Q: How can a nanobody cover a greasy helix while also satisfying the polar backbone and acidic side chain of a neighbouring strand? That is the problem at this site on a DUF6686 family protein from Fulvivirga.

The target is: MNCNIETLIVTKNGAITQCRDCQRIGFTFKNLLIGFDPDQFVGFGRFLSRINFEKHCIRHSAKPPYLIINTCHHDIQFALFREEFEEFRDMAQQAKLMLEVLGILGPC

The starting nanobody is: QVQLQESGGGLVQAGDSLRLSCAASGRTESIYIQGWFRQAPGKEREFVAGIFVKTGITHYADFVKGRFTISRDNVKNTVYLQMNSLKPEDTAVYYCAAVVRTTKGGFRINYLYWGQGTQVTVSS

Predicted structure:
Amino acid sequence: MNCNIETLIVTKNGAITQCRDCQRIGFTFKNLLIGFDPDQFVGFGRFLSRINFEKHCIRHSAKPPYLIINTCHHDIQFALFREEFEEFRDMAQQAKLMLEVLGILGPC
Amino acid sequence: QVQLQESGGGLVQAGDSLRLSCAASGRTESIYIQGWFRQAPGKEREFVAGIFVKTGITHYADFVKGRFTISRDNVKNTVYLQMNSLKPEDTAVYYCAAVVRTTKGGFRINYLYWGQGTQVTVSS
Repeated sequence: MNCNIETLIVTKNGAITQCRDCQRIGFTFKNLLIGFDPDQFVGFGRFLSRINFEKHCIRHSAKPPYLIINTCHHDIQFALFREEFEEFRDMAQQAKLMLEVLGILGPC
Repeated sequence: QVQLQESGGGLVQAGDSLRLSCAASGRTESIYIQGWFRQAPGKEREFVAGIFVKTGITHYADFVKGRFTISRDNVKNTVYLQMNSLKPEDTAVYYCAAVVRTTKGGFRINYLYWGQGTQVTVSS
């Protein structure tokens, strides 16, 4: 199990990495890791960038508003407060920009 | 740790050329790649061109189609973007970028630094 890991971004609550051997992207946020193929990752980032937290959040009297983000497994979802969502979205955007500047993502 | 300063933007006519410059300062010895992104109003920042510092290997976004050329002056730690045959759709703020790479415990860690941006406006 010798995966040559390249770290694309590290934040307070997570990291996004790529295994150079298999090209899979790992998106770790808090205690959860989700794997992507590169094109699926880019699509996910685009989806996150279009979310309006205020329009899509769930409001609960006992807790701050939170946003549900689906994963590829429909029984598993992220429940993110505003600051967590903003970090999560920004991580994906910065990792995409890093992949582009590293020459890893092909032309459109 | 690394500071980037762009220059060379301006207002030009379609078909004209411009040359952008980006000087890197600070701890520049670990710069792995220097490159350019751009961002038009209301759009996401998108990759334009990059150059690997040690090898000089370049890569370009598909929309460039040979119109832009990236080059680097290793002594000055400065990259250039020569933009020819400019089109109105090239209008954007152009940002210099640098990737600093370090290796700790066998892991490669990349940090992405940005300049303030320089406006390029191409009128029809």

A: It needs both nonpolar packing and well-placed hydrogen bonds. Initially, CDR3 pairs with target strand residue T7, while CDR and framework side chains cover target helix residues L97, M98, V101 and L102. Numbering is sequential along each chain, not an antibody scheme. All structures and outcomes here are model predictions, untested by experiment.

Q: What does I57R+N110Y do?

A: Predicted affinity increases, and this candidate becomes the parent. In CDR3, Y110 keeps asparagine's hydrogen bond to target E6, backbone pairing with T7 and contact with M98, and adds packing against E6 and L102. That may outweigh the losses, which include binder R101's salt bridge to target E6. Position 57 in CDR2 makes no stable contact before or after, but neither mutation is tested alone.

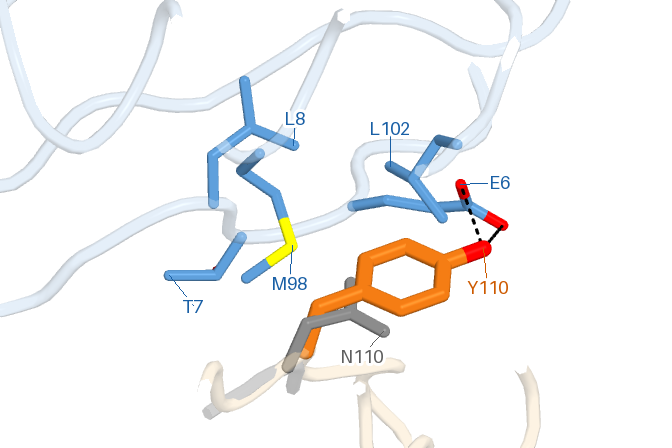
N110Y is shown with the old side chain gray, the new one orange, and target E6, T7, M98 and L102 blue. In every panel, a dashed line is a polar contact in that particular model; the text follows the consensus of the predictions, so the two can differ.

Q: And I33V+H59I+V99F?

A: It ranks far worse, with no reliable binding pose. In the parent, CDR1's I33 touches target V101 and L102, CDR2's H59 hydrogen-bonds to the target backbone at V101 and G103, and CDR3's V99 meets target M98 and V101. Shrinking the first, making the second nonpolar or enlarging the third could each be responsible.

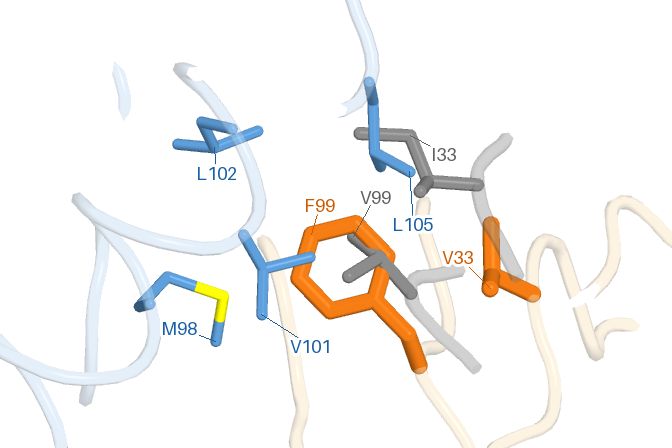
V99F and I33V appear beside target M98, V101, L102 and L105.

Q: What about F52I in CDR2?

A: It comes out behind in the prediction. F52 only grazes target L102, whereas isoleucine rests against L105. Despite some new contacts elsewhere, binder Y32 and I33 both lose target L102, which may be the cost.

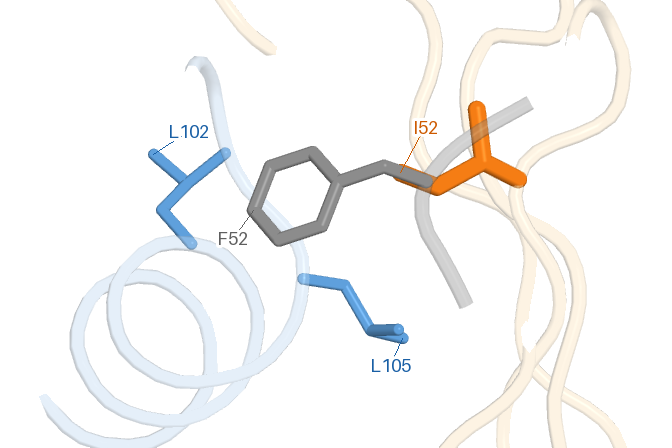
F52I is shown with target L102 and L105.

Q: How does I33M+I109L fare?

A: Predicted affinity decreases sharply, and no dependable pose emerges. The parent's isoleucines sit against the target helix and, in CDR3, target T7. Both replacements remain hydrophobic but lose beta branching, suggesting that shape matters at one or both positions.

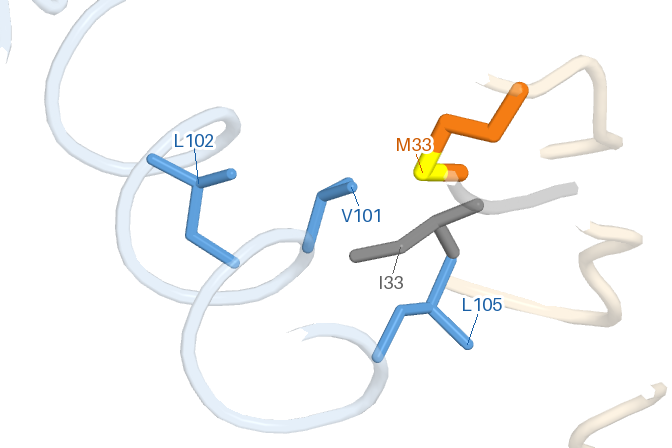
I33M appears with target V101, L102 and L105.

Q: What happens with R57A?

A: It ranks about the same, so the parent keeps R57. Neither side chain holds a steady target contact in this setting, which fits the indifference.

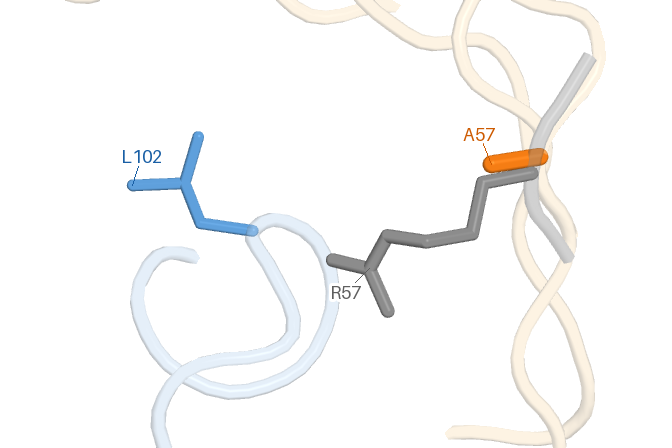
R57A is drawn with target L102.

Q: And I33F alone?

A: This candidate comes out far behind in the prediction. The ring keeps target V101 but loses L102, and binder F47 and H59 also lose their contacts with target V101. The extra bulk probably disturbs the surrounding fit.

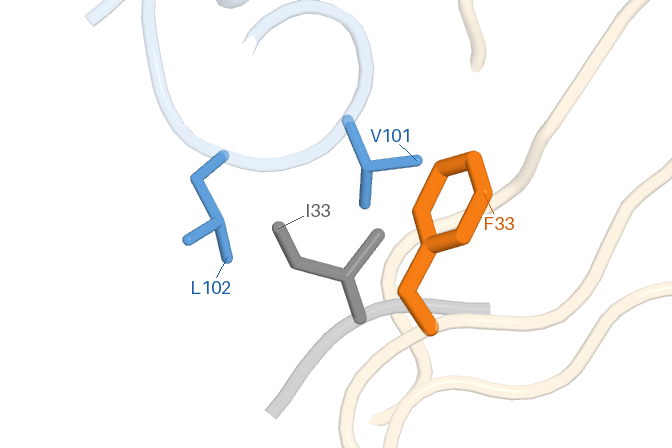
I33F is shown beside target V101 and L102.

Q: What does I33L+H59V give?

A: A large decrease in predicted affinity, without a trustworthy pose. Valine cannot make histidine's side-chain hydrogen bonds to the target backbone, and leucine reshapes the group that meets target V101 and L102. Their effects cannot be separated.

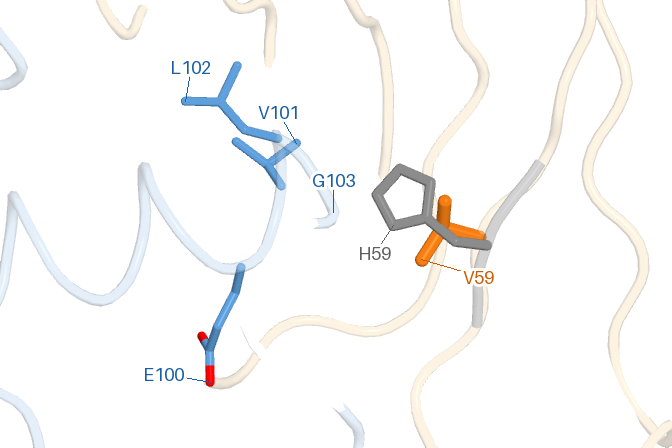
H59V is laid onto the parent's pose beside target E100, V101, L102 and G103.

Q: How about Y32I+R57E+Y110V?

A: It ranks far worse, and its placement is uncertain. In the parent, both CDR1's Y32 and Y110 touch target L102, and Y110 also engages target E6 and M98. Losing two rings plausibly strips away packing, though the charge reversal at 57 may contribute.

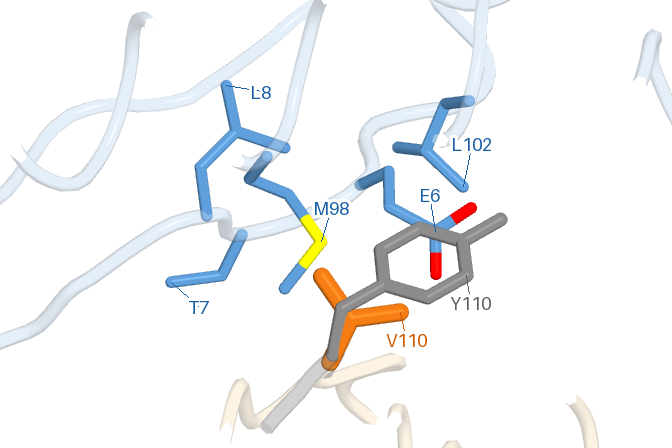
Y110V appears with target E6, T7, M98 and L102.

Q: And Y32K+V99L?

A: It falls far behind in the prediction, with no convincing pose. Lysine brings charge where tyrosine covers target L102, and leucine adds bulk where valine meets target M98 and V101. Either could spoil this nonpolar patch.

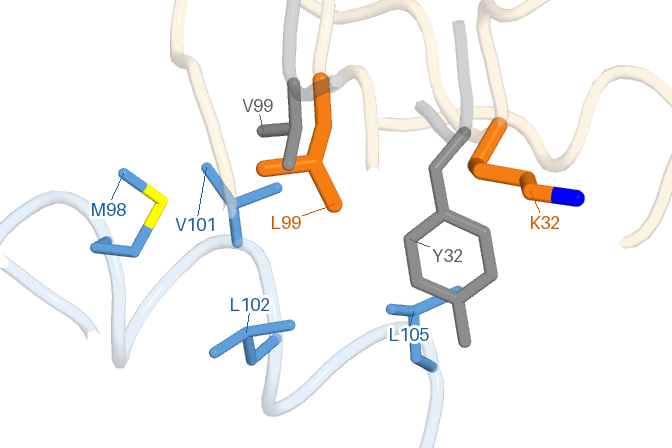
V99L and Y32K are drawn with target M98, V101, L102 and L105.

Q: What does Y110H do?

A: Predicted affinity decreases. Histidine retains backbone pairing with target T7, adds another hydrogen bond there and still lies against E6 and M98. However, it loses the hydrogen bond to target E6 and the contact with L102, so tyrosine's longer reach seems useful.

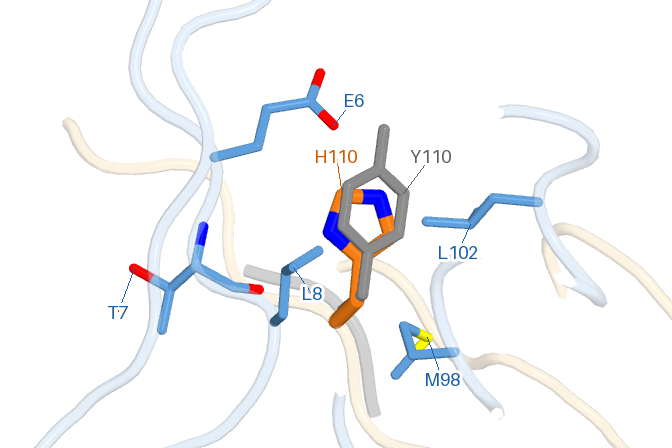
Y110H is shown with target E6, T7, M98 and L102.

Q: What about R108K in CDR3?

A: Predicted affinity is essentially unchanged, and R108 stays. Lysine preserves the packing and salt bridge with target E6 and the backbone pairing with T7. It avoids arginine's closeness to the positive target R20, with no evident benefit.

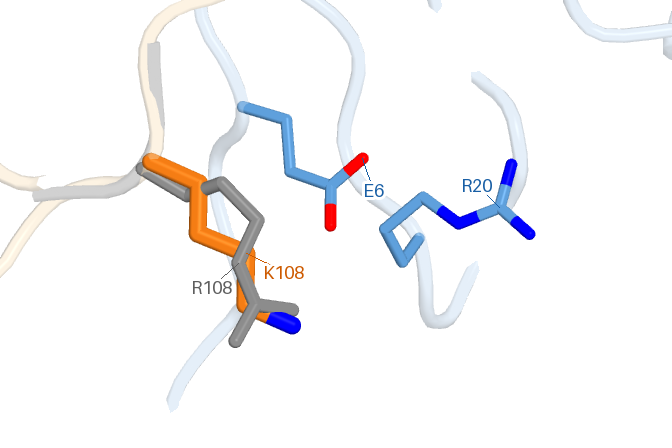
R108K appears with target E6 and R20.

Q: How does H59K+L112W compare?

A: It ranks far worse and cannot be placed reliably. A flexible cation replaces the histidine that bonds to the target backbone, while a double ring replaces the CDR3 leucine lying on target L97 and M98. Lost hydrogen bonds or crowding could explain it.

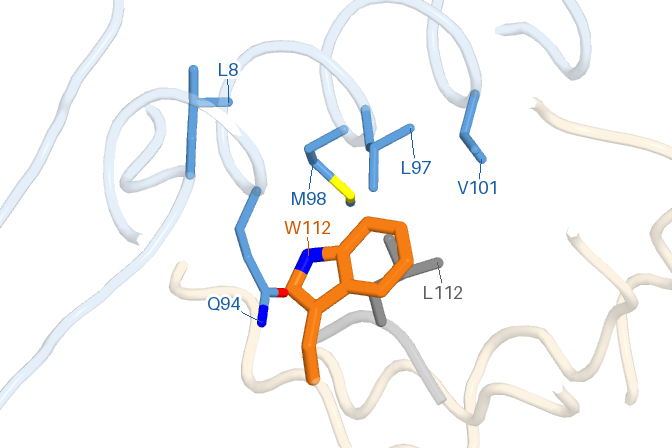
L112W is drawn with target Q94, L97, M98 and V101.

Q: And H59T by itself?

A: It comes out behind in the prediction. Threonine touches target I104 and L105 but gives up the backbone hydrogen bonds to V101 and G103. New framework contacts, including a salt bridge from binder E44 to target K96, apparently do not compensate.

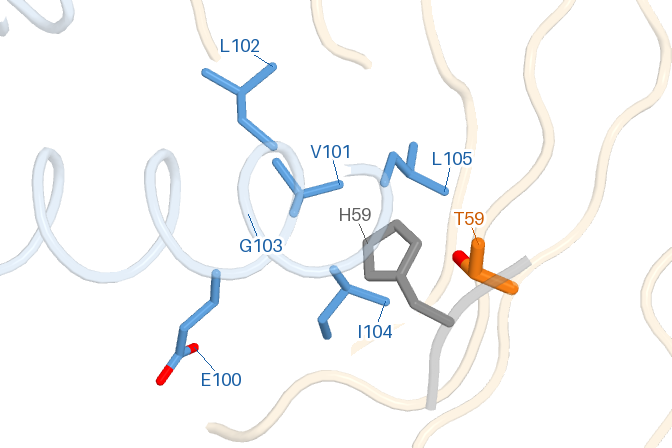
H59T is shown with target V101, G103, I104 and L105.

Q: What happens with V99Y?

A: Predicted affinity decreases steeply, leaving no credible pose. Valine sits against target M98 and V101, where there is probably too little room for a large ring with a polar tip.

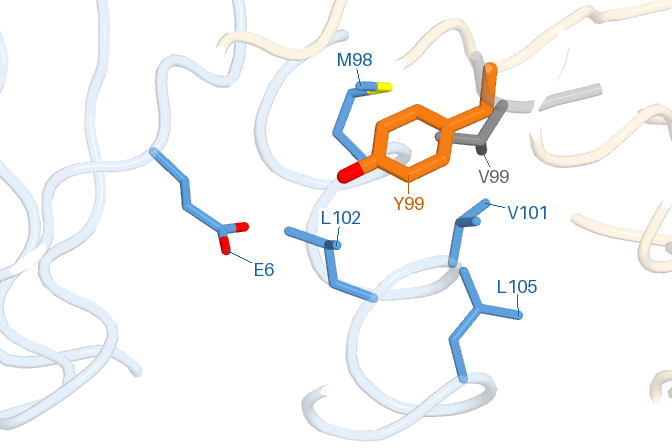
V99Y appears beside target M98, V101 and L102.

Q: What about L112F?

A: It ranks better and becomes the parent. Phenylalanine keeps leucine's contacts with target L97 and M98 and also reaches V101. Its flat, nonpolar ring appears to cover more of the helix face.

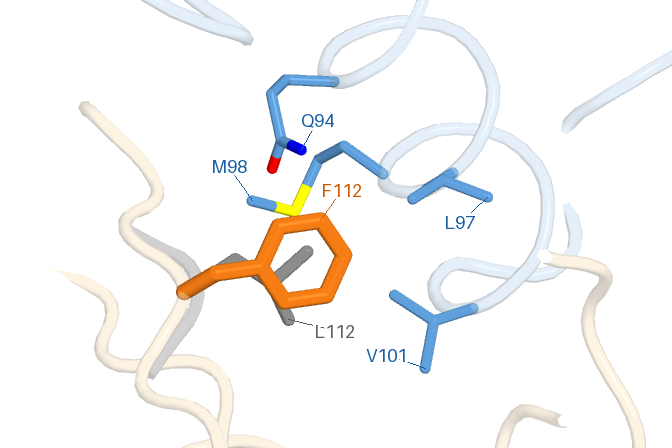
L112F is drawn with target Q94, L97, M98 and V101.

Q: And F52N+T102R+I109V?

A: Predicted affinity increases, and all three mutations are carried forward. Where F52 only brushes target L102, N52 hydrogen-bonds to the backbone of target L105. In CDR3, V109 keeps the contact with target T7, and position 102 has no lasting contact either way. Binder Y32 gains target G106 and P107, and binder I33 shifts from target L102 to L105, while contacts with target E100 are lost. The new hydrogen bond may help, but no candidate isolates it.

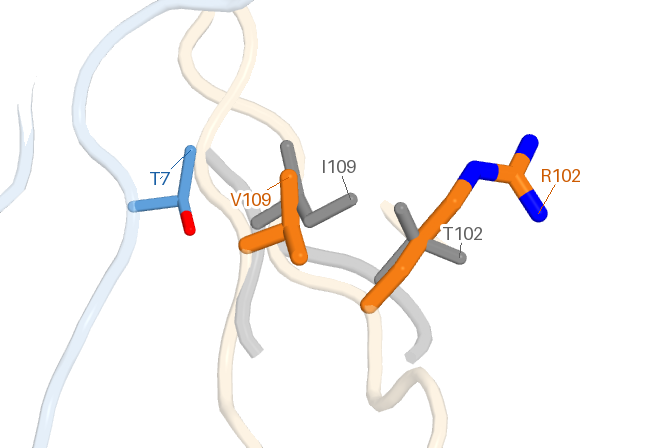
I109V and T102R are shown with target T7.

Q: Which design is best overall?

A: That candidate, which carries F52N+I57R+T102R+I109V+N110Y+L112F and ranks far better than the start, with a confidently predicted interface.

Its sequence is: QVQLQESGGGLVQAGDSLRLSCAASGRTESIYIQGWFRQAPGKEREFVAGINVKTGRTHYADFVKGRFTISRDNVKNTVYLQMNSLKPEDTAVYYCAAVVRRTKGGFRVYYFYWGQGTQVTVSS

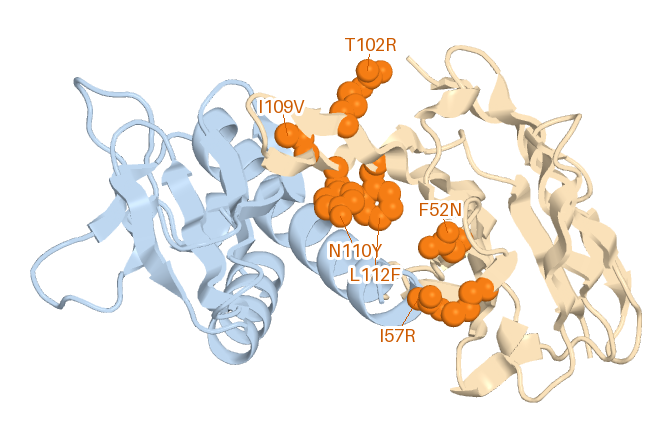
The final complex shows the target pale blue and the binder pale orange, with side chains that differ from the start as orange spheres.

Q: So what does this target want from a binder?

A: Along the strand, the predictions favor backbone pairing from binder positions 108 and 110 to target T7. Arginine or lysine serves at 108, and tyrosine at 110 spans target E6, M98 and L102. On the helix, they favor compact, beta-branched binder residues I33 and V99 among the aromatics Y32, F37, F47, F112 and W114.

At the helix end, they favor hydrogen-bond donors facing the target backbone. In the final model these are binder N52 and R57, the latter now reaching target I104, L105 and G106, while binder H59 lies against target I104 and L105.

The predictions argue against aromatic rings at binder positions 33 and 99, isoleucine at 52, threonine at 59 and histidine at 110. Added hydrophobic bulk seems to help only where it extends coverage without disturbing the existing fit.